Side-chain substitutions in a minibinder against FlgN

The target was the flagellar protein FlgN from Motiliproteus, possibly a single domain of it: MKEKILLTRQFCELIDKGSQILAALCRLSEQEKTAIEQIDATALQSCVTEKQKQLELLAENTLQRNEALVGLGFSADDKGLEQLQASLPPAIANQVDSRWQRLRQSLEKAAELNQRNEQIVQRSQHNLGHLISILQGHSGRSTIYNDAGYKGNYSAQNRLGKA

The starting design was a 73-residue minibinder: SDDDDDDDDDEEMERLKKEFKKLFKGNKEYSELGEEFLKMLEELLKEEGGISKSEFKRLLKEFMLEMVLKMRQ

Here is the predicted structure of the unmutated complex.
């Protein structure tokens, strides 16, 4: 029991660290959105770099949490978590559950913000086709970009006359 | 006719070009497109009936953003 309580405390610390990483990802996702809105490429590049570092930390944290559950004798999934909680005194099981629910909520929020930002990015990529059209209109020639095999789906769609 | 406006525009344009070239260091595959785009903007800035300094800055900022968005994927 003493070793199990110690290992459970370590598991909870890993859960809390995961929630902190996810909170940082949420903040970076808001900064990313702001950088896109303000047309600030340098700020956007900084956000992208920092988000990648946090995603790497989250991947490591996930491995550590899974190893902690296995080290406690349970599967690294929802079933194993339920079995861990059922094996603990109720006060400790409630602490595990509350921390796990916070982690889950943080993950859901981070995923929501990421999907929002992906939609913003897809709308912005219409601007690249417009910028390439400016080059083509002023130069009067086929671009090296087209000769390199890039066809630009946006340009083809515009030529089809869709409103 | 205001010299302060011209100095501010020139300083911002040079700062933007410097940042633009930094982005090339991070993505070799876009280096040729980016240099061609910047060259075209500089030619249009000098041409009669081309683009203004304000349009130069806007188009360069928009292209820089699009480059980072493309590299992001």
């Amino acid at each position: 029991m003493k070793e199990k309580i110690l290992l459970t405390r370590q598991f909870c610390e890993l859960i809390d660290k995961g929630s902190q990483i996810l909170a940082a990802l949420c903040r970076l996702s808001e900064q990313e959105k702001t950088a896109i809105e303000q047309i600030d490429a340098t700020a956007l590049q900084s956000c992208v770099t920092e988000k990648q570092k946090q995603l790497e930390l989250l991947a490591e944290n996930t491995l550590q949490r899974n190893e902690a559950l296995v080290g406690l004798g349970f599967s690294a999934d929802d079933k194993g978590l339920e079995q861990l909680q059922a094996s603990l005194p109720p006060a400790i099981a409630n602490q595990v559950d509350s921390r796990w629910q916070r982690l889950r909520q943080s993950l859901e929020k981070a995923a929501e913000l990421n999907q929002r930002n992906e939609q913003i990015v897809q709308r912005s990529q219409h601007n690249l086709g417009h910028l390439i059209s400016i080059l083509q209109g002023h130069s009067g020639r086929s671009t090296i970009y087209n000769d390199a095999g890039y066809k630009g789906n946006y340009s083809a769609q515009n030529r089809l006359g869709k409103a | 006719s205001d010299d302060d406006d011209d100095d501010d525009d020139d300083e911002e344009m040079e700062r933007l070009k410097k940042e633009f070239k930094k982005l090339f260091k991070g993505n070799k595959e876009y280096s040729e497109l980016g240099e061609e785009f910047l060259k075209m903007l500089e030619e249009l800035l000098k041409e009669e009936g081309g683009i203004s300094k304000s349009e130069f800055k806007r188009l360069l900022k928009e292209f820089m953003l699009e480059m980072v968005l493309k590299m992001r994927q």

The site spanned two largely helical stretches of the target, Glu32 to Gln52 and Asn114 to Ser139, and a loop bearing Arg141 and Tyr145. The binder's third helix lay against target Ile36, Ile39, Leu44, Val121 and Leu128, while its second helix met target Leu135. All structures and outcomes here are computed predictions, with no affinity measurements behind them. Substitutions always refer to the binder, and each trial was built on and compared with the best design so far.

Trial 1 made Glu32Met/Phe37Tyr/Val68Glu. In the binder's second helix, Glu32 had no lasting contact and Phe37 touched target Leu135; in its third, Val68 touched target Ala41, Leu44 and Gln45. The combination was predicted to weaken binding. The binder shifted, Met32 found no partner, Tyr37 only grazed target Leu135, and Glu68 lost target Ala41. Placing a charge against a largely nonpolar patch may have contributed.

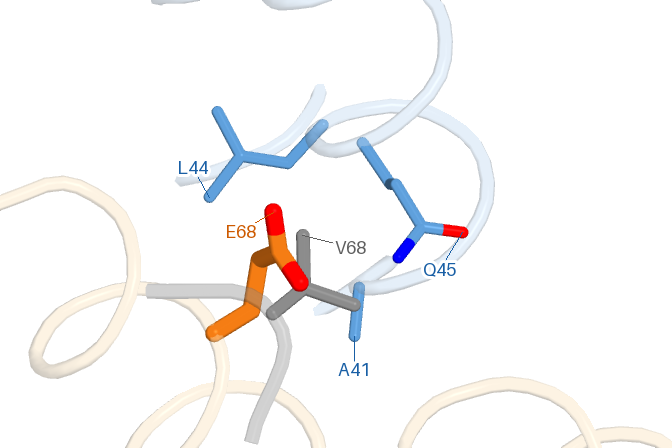
Val68Glu beside target Ala41, Leu44 and Gln45, with the old side chain gray, the new one orange and target residues blue. Dashes in these pictures mark polar contacts in a single prediction; the text goes by what most predictions agree on, which may be fewer bonds.

Trial 2 tested Glu19Phe/Glu66Leu. Glu19, in the binder's first helix, hydrogen-bonded to target Thr42, and Glu66, in the third, lay against target Asn127 and Leu128. Predicted binding was reduced. In a shifted pose, Leu66 met target Gln125 and Leu128. Phe19 still touched target Thr42, but its ring could not accept the hydrogen bond, a plausible cost.

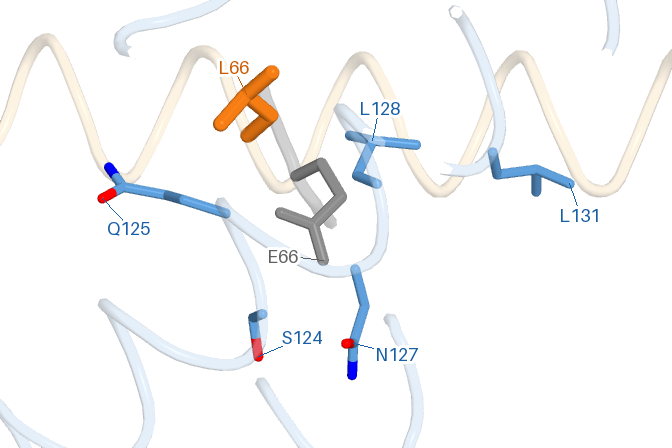
Glu66Leu with target Gln125, Asn127 and Leu128.

Trial 3 combined Glu19Asp/Glu32Arg/Leu65Tyr, changing the partner of target Thr42, a position without steady contacts, and a third-helix leucine nestled among target Ile36, Ile39 and Leu44. The modelled interaction got weaker. The shorter Asp19 scarcely reached target Thr42, and Arg32 engaged nothing. Tyr65 added a hydrogen bond to the backbone of target Ile36, but the binder moved and its Leu69 lost that residue. The lost reach at position 19 or the hydroxyl at 65 could have been responsible.

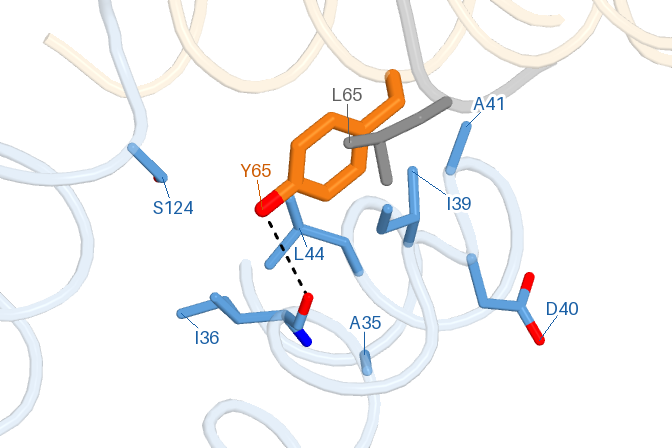
Leu65Tyr among target Ile36, Ile39, Ala41 and Leu44.

Trial 4 introduced Phe63Tyr/Lys70Phe in the third helix, where Phe63 rested on target Leu128 and Lys70 brushed target Tyr145. Predicted binding was essentially unchanged, so neither was kept. Tyr63 retained its contact and hydrogen-bonded to target Tyr145, while Phe70 reached target Tyr150. These added loop contacts apparently brought little net benefit.

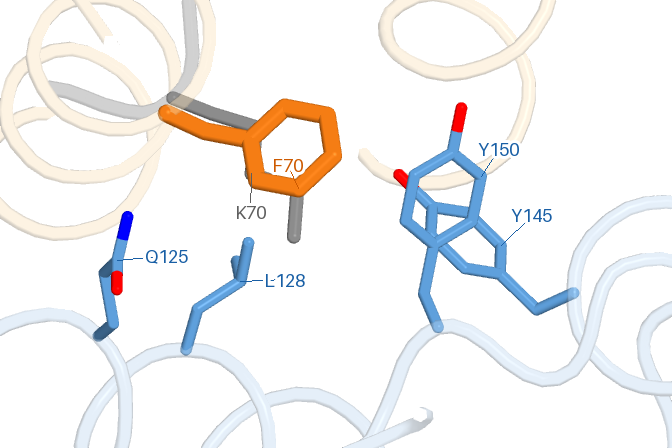
Lys70Phe with target Tyr145 and Tyr150.

Trial 5 made Leu65Phe/Glu66Val, at the residues facing target Ile36, Ile39 and Leu44 and target Asn127 and Leu128, respectively. The variant was about as good a predicted binder as before and was set aside. Phe65 added target Ala41 and Leu128, and Val66 met target Leu128 and Ile132. The pocket seemed to accept a nonpolar ring, although the binder shifted and lost contacts elsewhere, perhaps cancelling any gain.

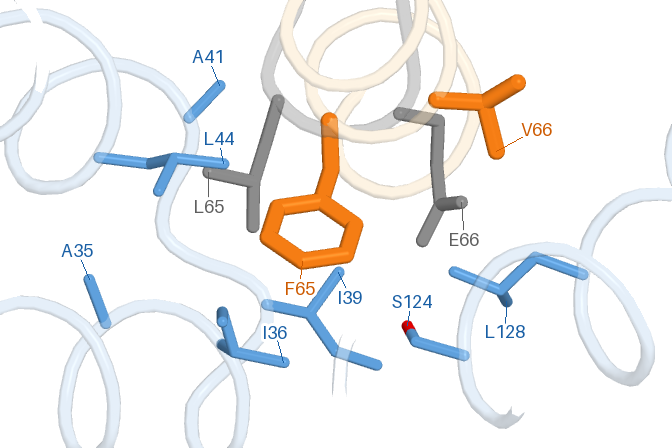
Leu65Phe/Glu66Val with target Ile36, Ile39, Leu44 and Leu128.

Trial 6 applied Met64Lys/Leu65Lys/Leu69Ala to the third helix. Met64 touched target Ala41, Leu65 occupied its pocket, and Leu69 contacted target Ile36, Leu44 and Val121. These changes were predicted to impair binding severely, and the binder could not be placed reliably. Two new charges and a truncated side chain probably spoiled the hydrophobic face.

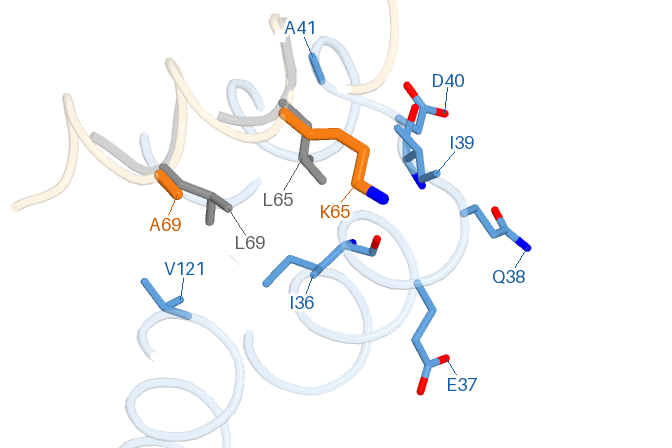
Leu65Lys/Leu69Ala laid onto the earlier design's pose, near target Ile36, Ile39, Ala41 and Val121.

Trial 7 paired Leu65Tyr/Glu66His, again changing the neighbours of target Ile36, Ile39 and Leu44 and of target Asn127 and Leu128. Predicted binding was greatly reduced. With no dependable model of the complex, the cause remained uncertain, though two bulky, partly polar rings may have fitted this surface poorly.

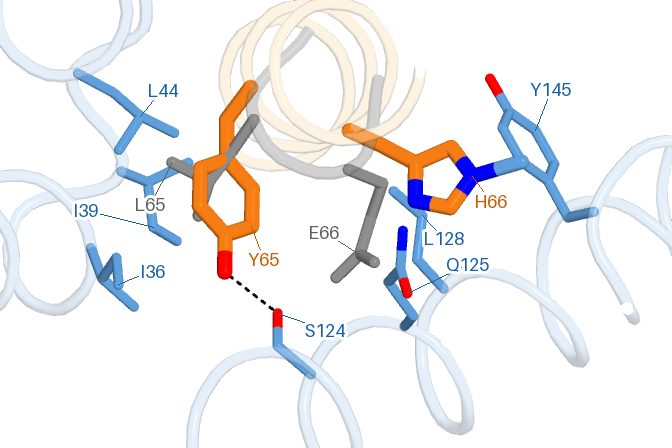
Leu65Tyr/Glu66His near target Ile36, Ile39, Leu44 and Leu128.

Trial 8 made Leu33Lys/Phe63Tyr. Leu33, in the second helix, touched target Tyr145, and Phe63 touched target Leu128. The pair was predicted to improve binding and was carried forward in the new best design so far. Lys33 made no steady contact, and Tyr63 moved to target Ile132. As the binder resettled, its Met40, Leu59 and Glu62 gained target Gln136, Leu131 and Leu128, respectively. This broader packing may explain the gain. Phe63Tyr had also appeared in the neutral trial 4, and neither substitution was tested alone.

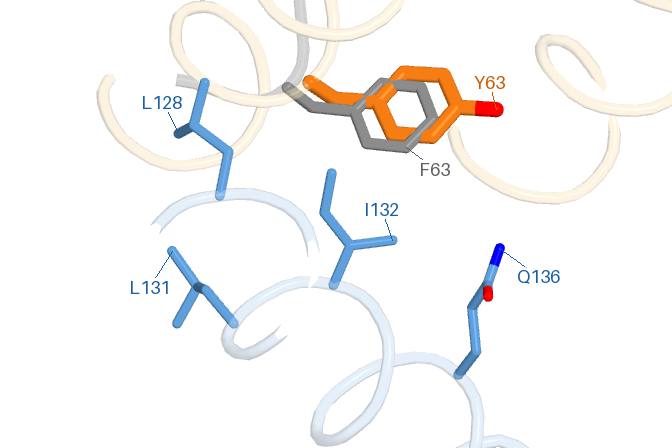
Phe63Tyr with target Leu128, Leu131 and Ile132.

Trial 9 tested Met40Leu/Lys61Tyr/Glu62Ile. Met40, in the second helix, contacted target Leu135 and Gln136; in the third, Lys61 skimmed target Ile39 and Glu62 touched target Ile39 and Leu128. The result was a much poorer predicted binder, without a trustworthy pose. Branched leucine may not have replaced flexible methionine well, but no contacts were available to tell.

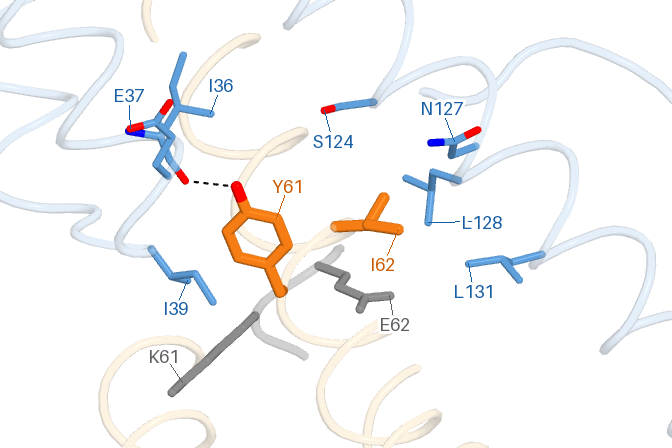
Glu62Ile/Lys61Tyr near target Ile39, Leu128 and Leu131.

Trial 10 introduced Glu66Ile/Lys70Arg. Glu66 now lay against target Leu128 and Ile132, and Lys70 grazed target Gln125. The modelled interaction got much weaker. Ile66 met target Ser124, Gln125 and Leu128, while Arg70 remained peripheral. The binder shifted, and its Leu23, Glu62 and Tyr63 each lost a contact, though the local chemistry did not explain so large a drop.

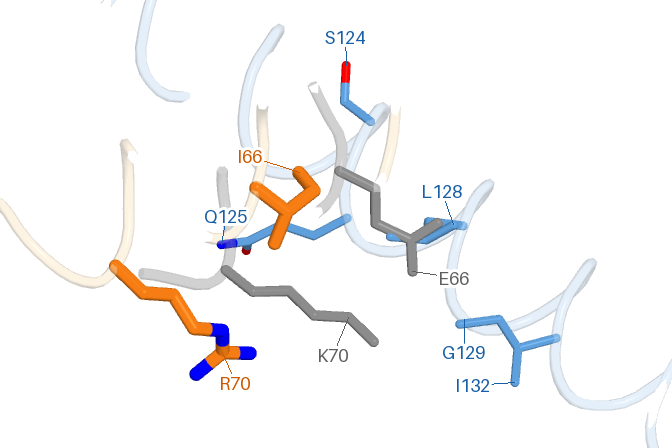
Glu66Ile/Lys70Arg with target Ser124, Gln125, Leu128 and Ile132.

Trial 11 made Glu19Tyr/Arg72Leu. Glu19 bonded to target Thr42, and Arg72, ending the third helix, formed salt bridges with target Glu32 and Glu118, touched target Val48 and sat near the like-charged target Lys51. The pair was predicted to weaken binding sharply. The binder docked differently, with Tyr19 bonded to the backbone of target Ile39 and Leu72 against target Leu44 and Gln45. Removing polar anchors at two separate places probably allowed the rearrangement.

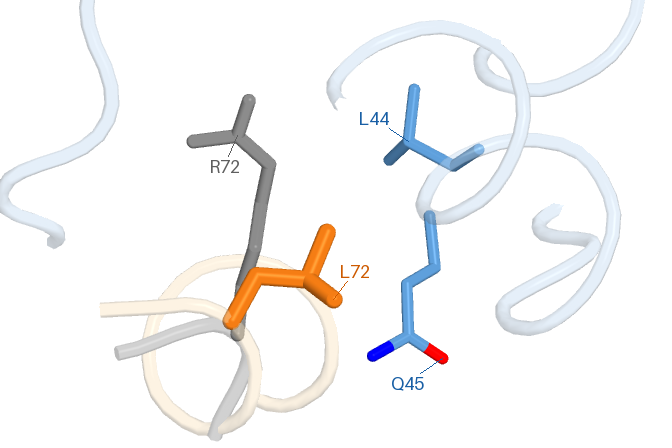
Arg72Leu beside target Leu44 and Gln45, with the old binder laid onto the new pose.

Trial 12 combined Met40Lys/Met64Pro/Leu69Ile. Met40 touched target Leu135 and Gln136, Met64 touched target Ala41, and Leu69 spanned target Ile36, Leu44, Val121 and Gln125. Predicted binding was reduced. In a displaced pose, Lys40 left its partners, Pro64 kept its contact, and Ile69 retained only target Gln125. Lost hydrophobic packing was a likely cause, and proline may also have strained the helix.

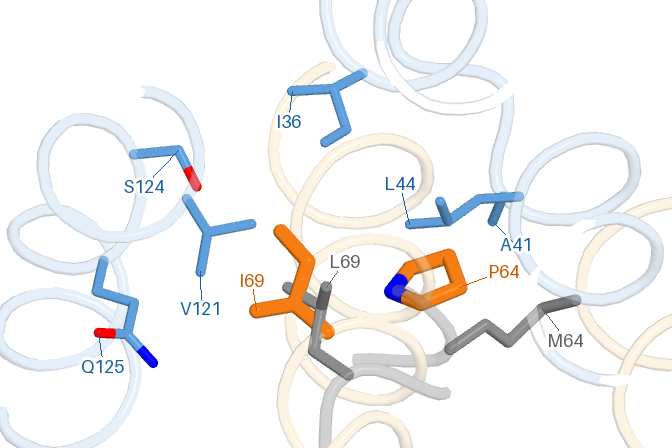
Leu69Ile/Met64Pro with target Ile36, Ala41, Leu44, Val121 and Gln125.

Trial 13 tried Glu19Arg/Leu23Val/Leu59Ala. In the first helix, Glu19 bonded to target Thr42 and Leu23 touched target Gln45; in the third, Leu59 covered target Leu131 and Leu135. This was a far poorer predicted binder. Arg19 turned to the backbone of target Gln38 and Ile39, Val23 lost contact, and Ala59 kept only target Leu131. New contacts with target Leu135 and His138 in the shifted pose apparently could not offset the shortened side chains and the lost bond.

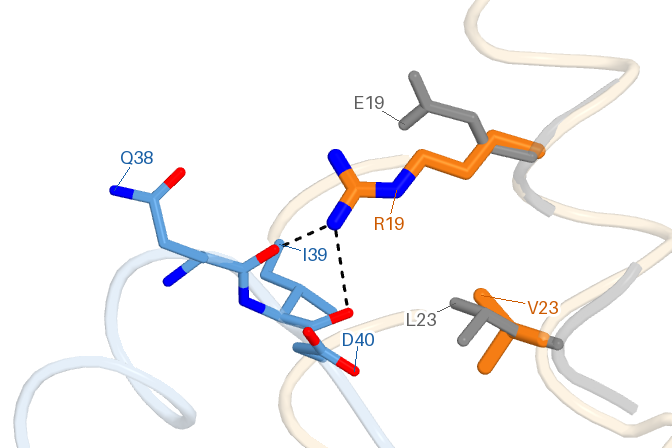
Glu19Arg/Leu23Val near target Gln38, Ile39 and Asp40, with the old binder laid onto the new pose.

Trial 14 made Phe20Met/Glu66Ile/Leu69Tyr. Phe20, in the first helix, had no lasting target contact, Glu66 touched target Leu128 and Ile132, and Leu69 touched target Ile36, Leu44, Val121 and Gln125. The set was predicted to strengthen binding, and all three were carried forward in the new best design so far. The binder shifted, with Met20 still unengaged and Ile66 against target Val121, Ser124, Gln125 and Leu128. Tyr69 contacted target Glu32, Leu44, Glu118 and Val121 and hydrogen-bonded to the backbone of Glu118. Its ring plausibly preserved nonpolar packing while its hydroxyl added an anchor. Given trial 10, any value of Ile66 seemed to depend on its context.

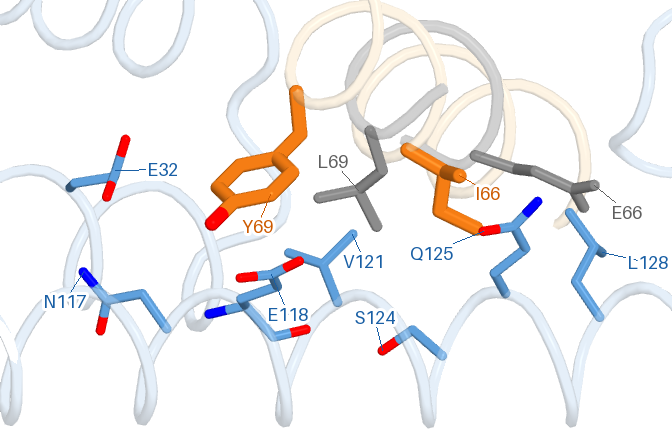
Leu69Tyr/Glu66Ile with target Glu32, Glu118, Val121, Gln125 and Leu128.

Trial 15 tested Glu62Ile/Met64Leu/Lys70Arg. Glu62 touched target Ile39, Met64 touched target Ala41, and Lys70 brushed target Gln125. Predicted binding stayed about level, and the variant was not adopted. Ile62 added target Leu128, while Leu64 drew back from target Ala41. Arg70 formed a salt bridge with target Glu118 and a hydrogen bond with target Gln125. Such bonds may yield little where they compete with water.

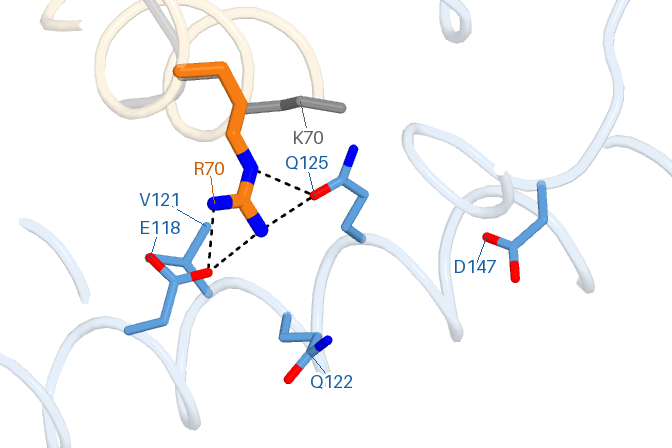
Lys70Arg with target Glu118 and Gln125.

Trial 16 introduced Leu65Tyr/Ile66Ser/Tyr69Leu. Leu65 sat among target Ile36, Ile39 and Leu44, Ile66 spanned target Val121 to Leu128, and Tyr69 bonded to the backbone of target Glu118. The modelled interaction got far weaker, and no reliable pose emerged. Serine offered less nonpolar surface, leucine could not make the hydrogen bond, and tyrosine at 65 had accompanied losses before, so each may have contributed.

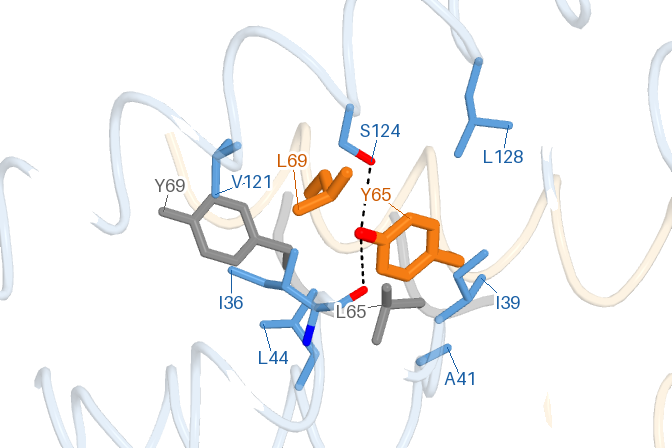
Leu65Tyr/Tyr69Leu near target Ile36, Ile39, Leu44 and Val121.

Trial 17 made Glu19His/Val68Leu/Lys70Glu. Glu19 bonded to target Thr42, Val68 touched target Leu44 and Gln45, and Lys70 grazed target Gln125. The changes were predicted to impair binding greatly. The binder moved and His19 scarcely met target Thr42, although Leu68 kept both partners and Glu70 bonded to target Gln125. The lost bond at position 19 was again a suspect, but the contacts did not account for the size of the fall.

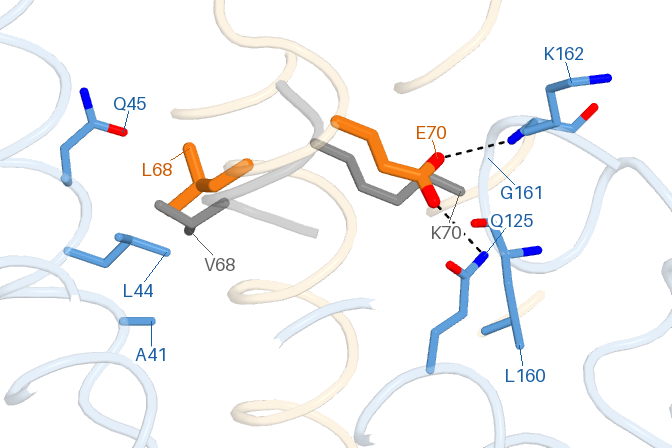
Lys70Glu/Val68Leu with target Leu44, Gln45 and Gln125.

The overall best came from trial 14 and carried Phe20Met/Leu33Lys/Phe63Tyr/Glu66Ile/Leu69Tyr. It was a far better predicted binder than the start, with a confidently modelled interface: SDDDDDDDDDEEMERLKKEMKKLFKGNKEYSEKGEEFLKMLEELLKEEGGISKSEFKRLLKEYMLIMVYKMRQ

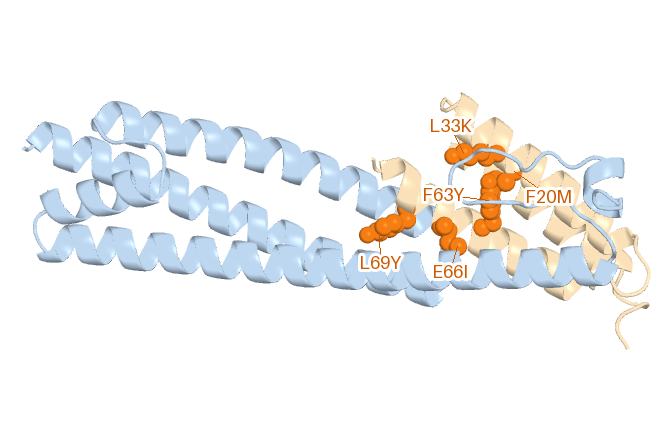
The final complex, with the target pale blue, the binder pale orange and side chains that differ from the start as orange spheres.

The predictions favor a largely nonpolar third helix against this target, although substitutions were always tested in groups and individual preferences remain inferences. Binder position 65 suited leucine, and tolerated phenylalanine, among target Ile36, Ile39 and Leu44. Valine at 68 covered target Leu44 and Gln45, and isoleucine at 66 with tyrosine at 69 covered target Val121 while reaching the backbone of target Glu118. Binder Met40, Leu59 and Tyr63 extended the packing across target Leu128, Leu131, Ile132 and Gln136.

Around this core, the predictions favor glutamate at binder position 19, since every replacement lost the bond to target Thr42 and appeared in a poorer predicted binder. They also favor keeping Leu23 and Arg72, though the salt bridges of the latter were absent from the final model. They argue against charge at binder positions 40, 65 and 68, tyrosine at 65, alanine at 59 or 69, and counting on extra peripheral contacts from position 70.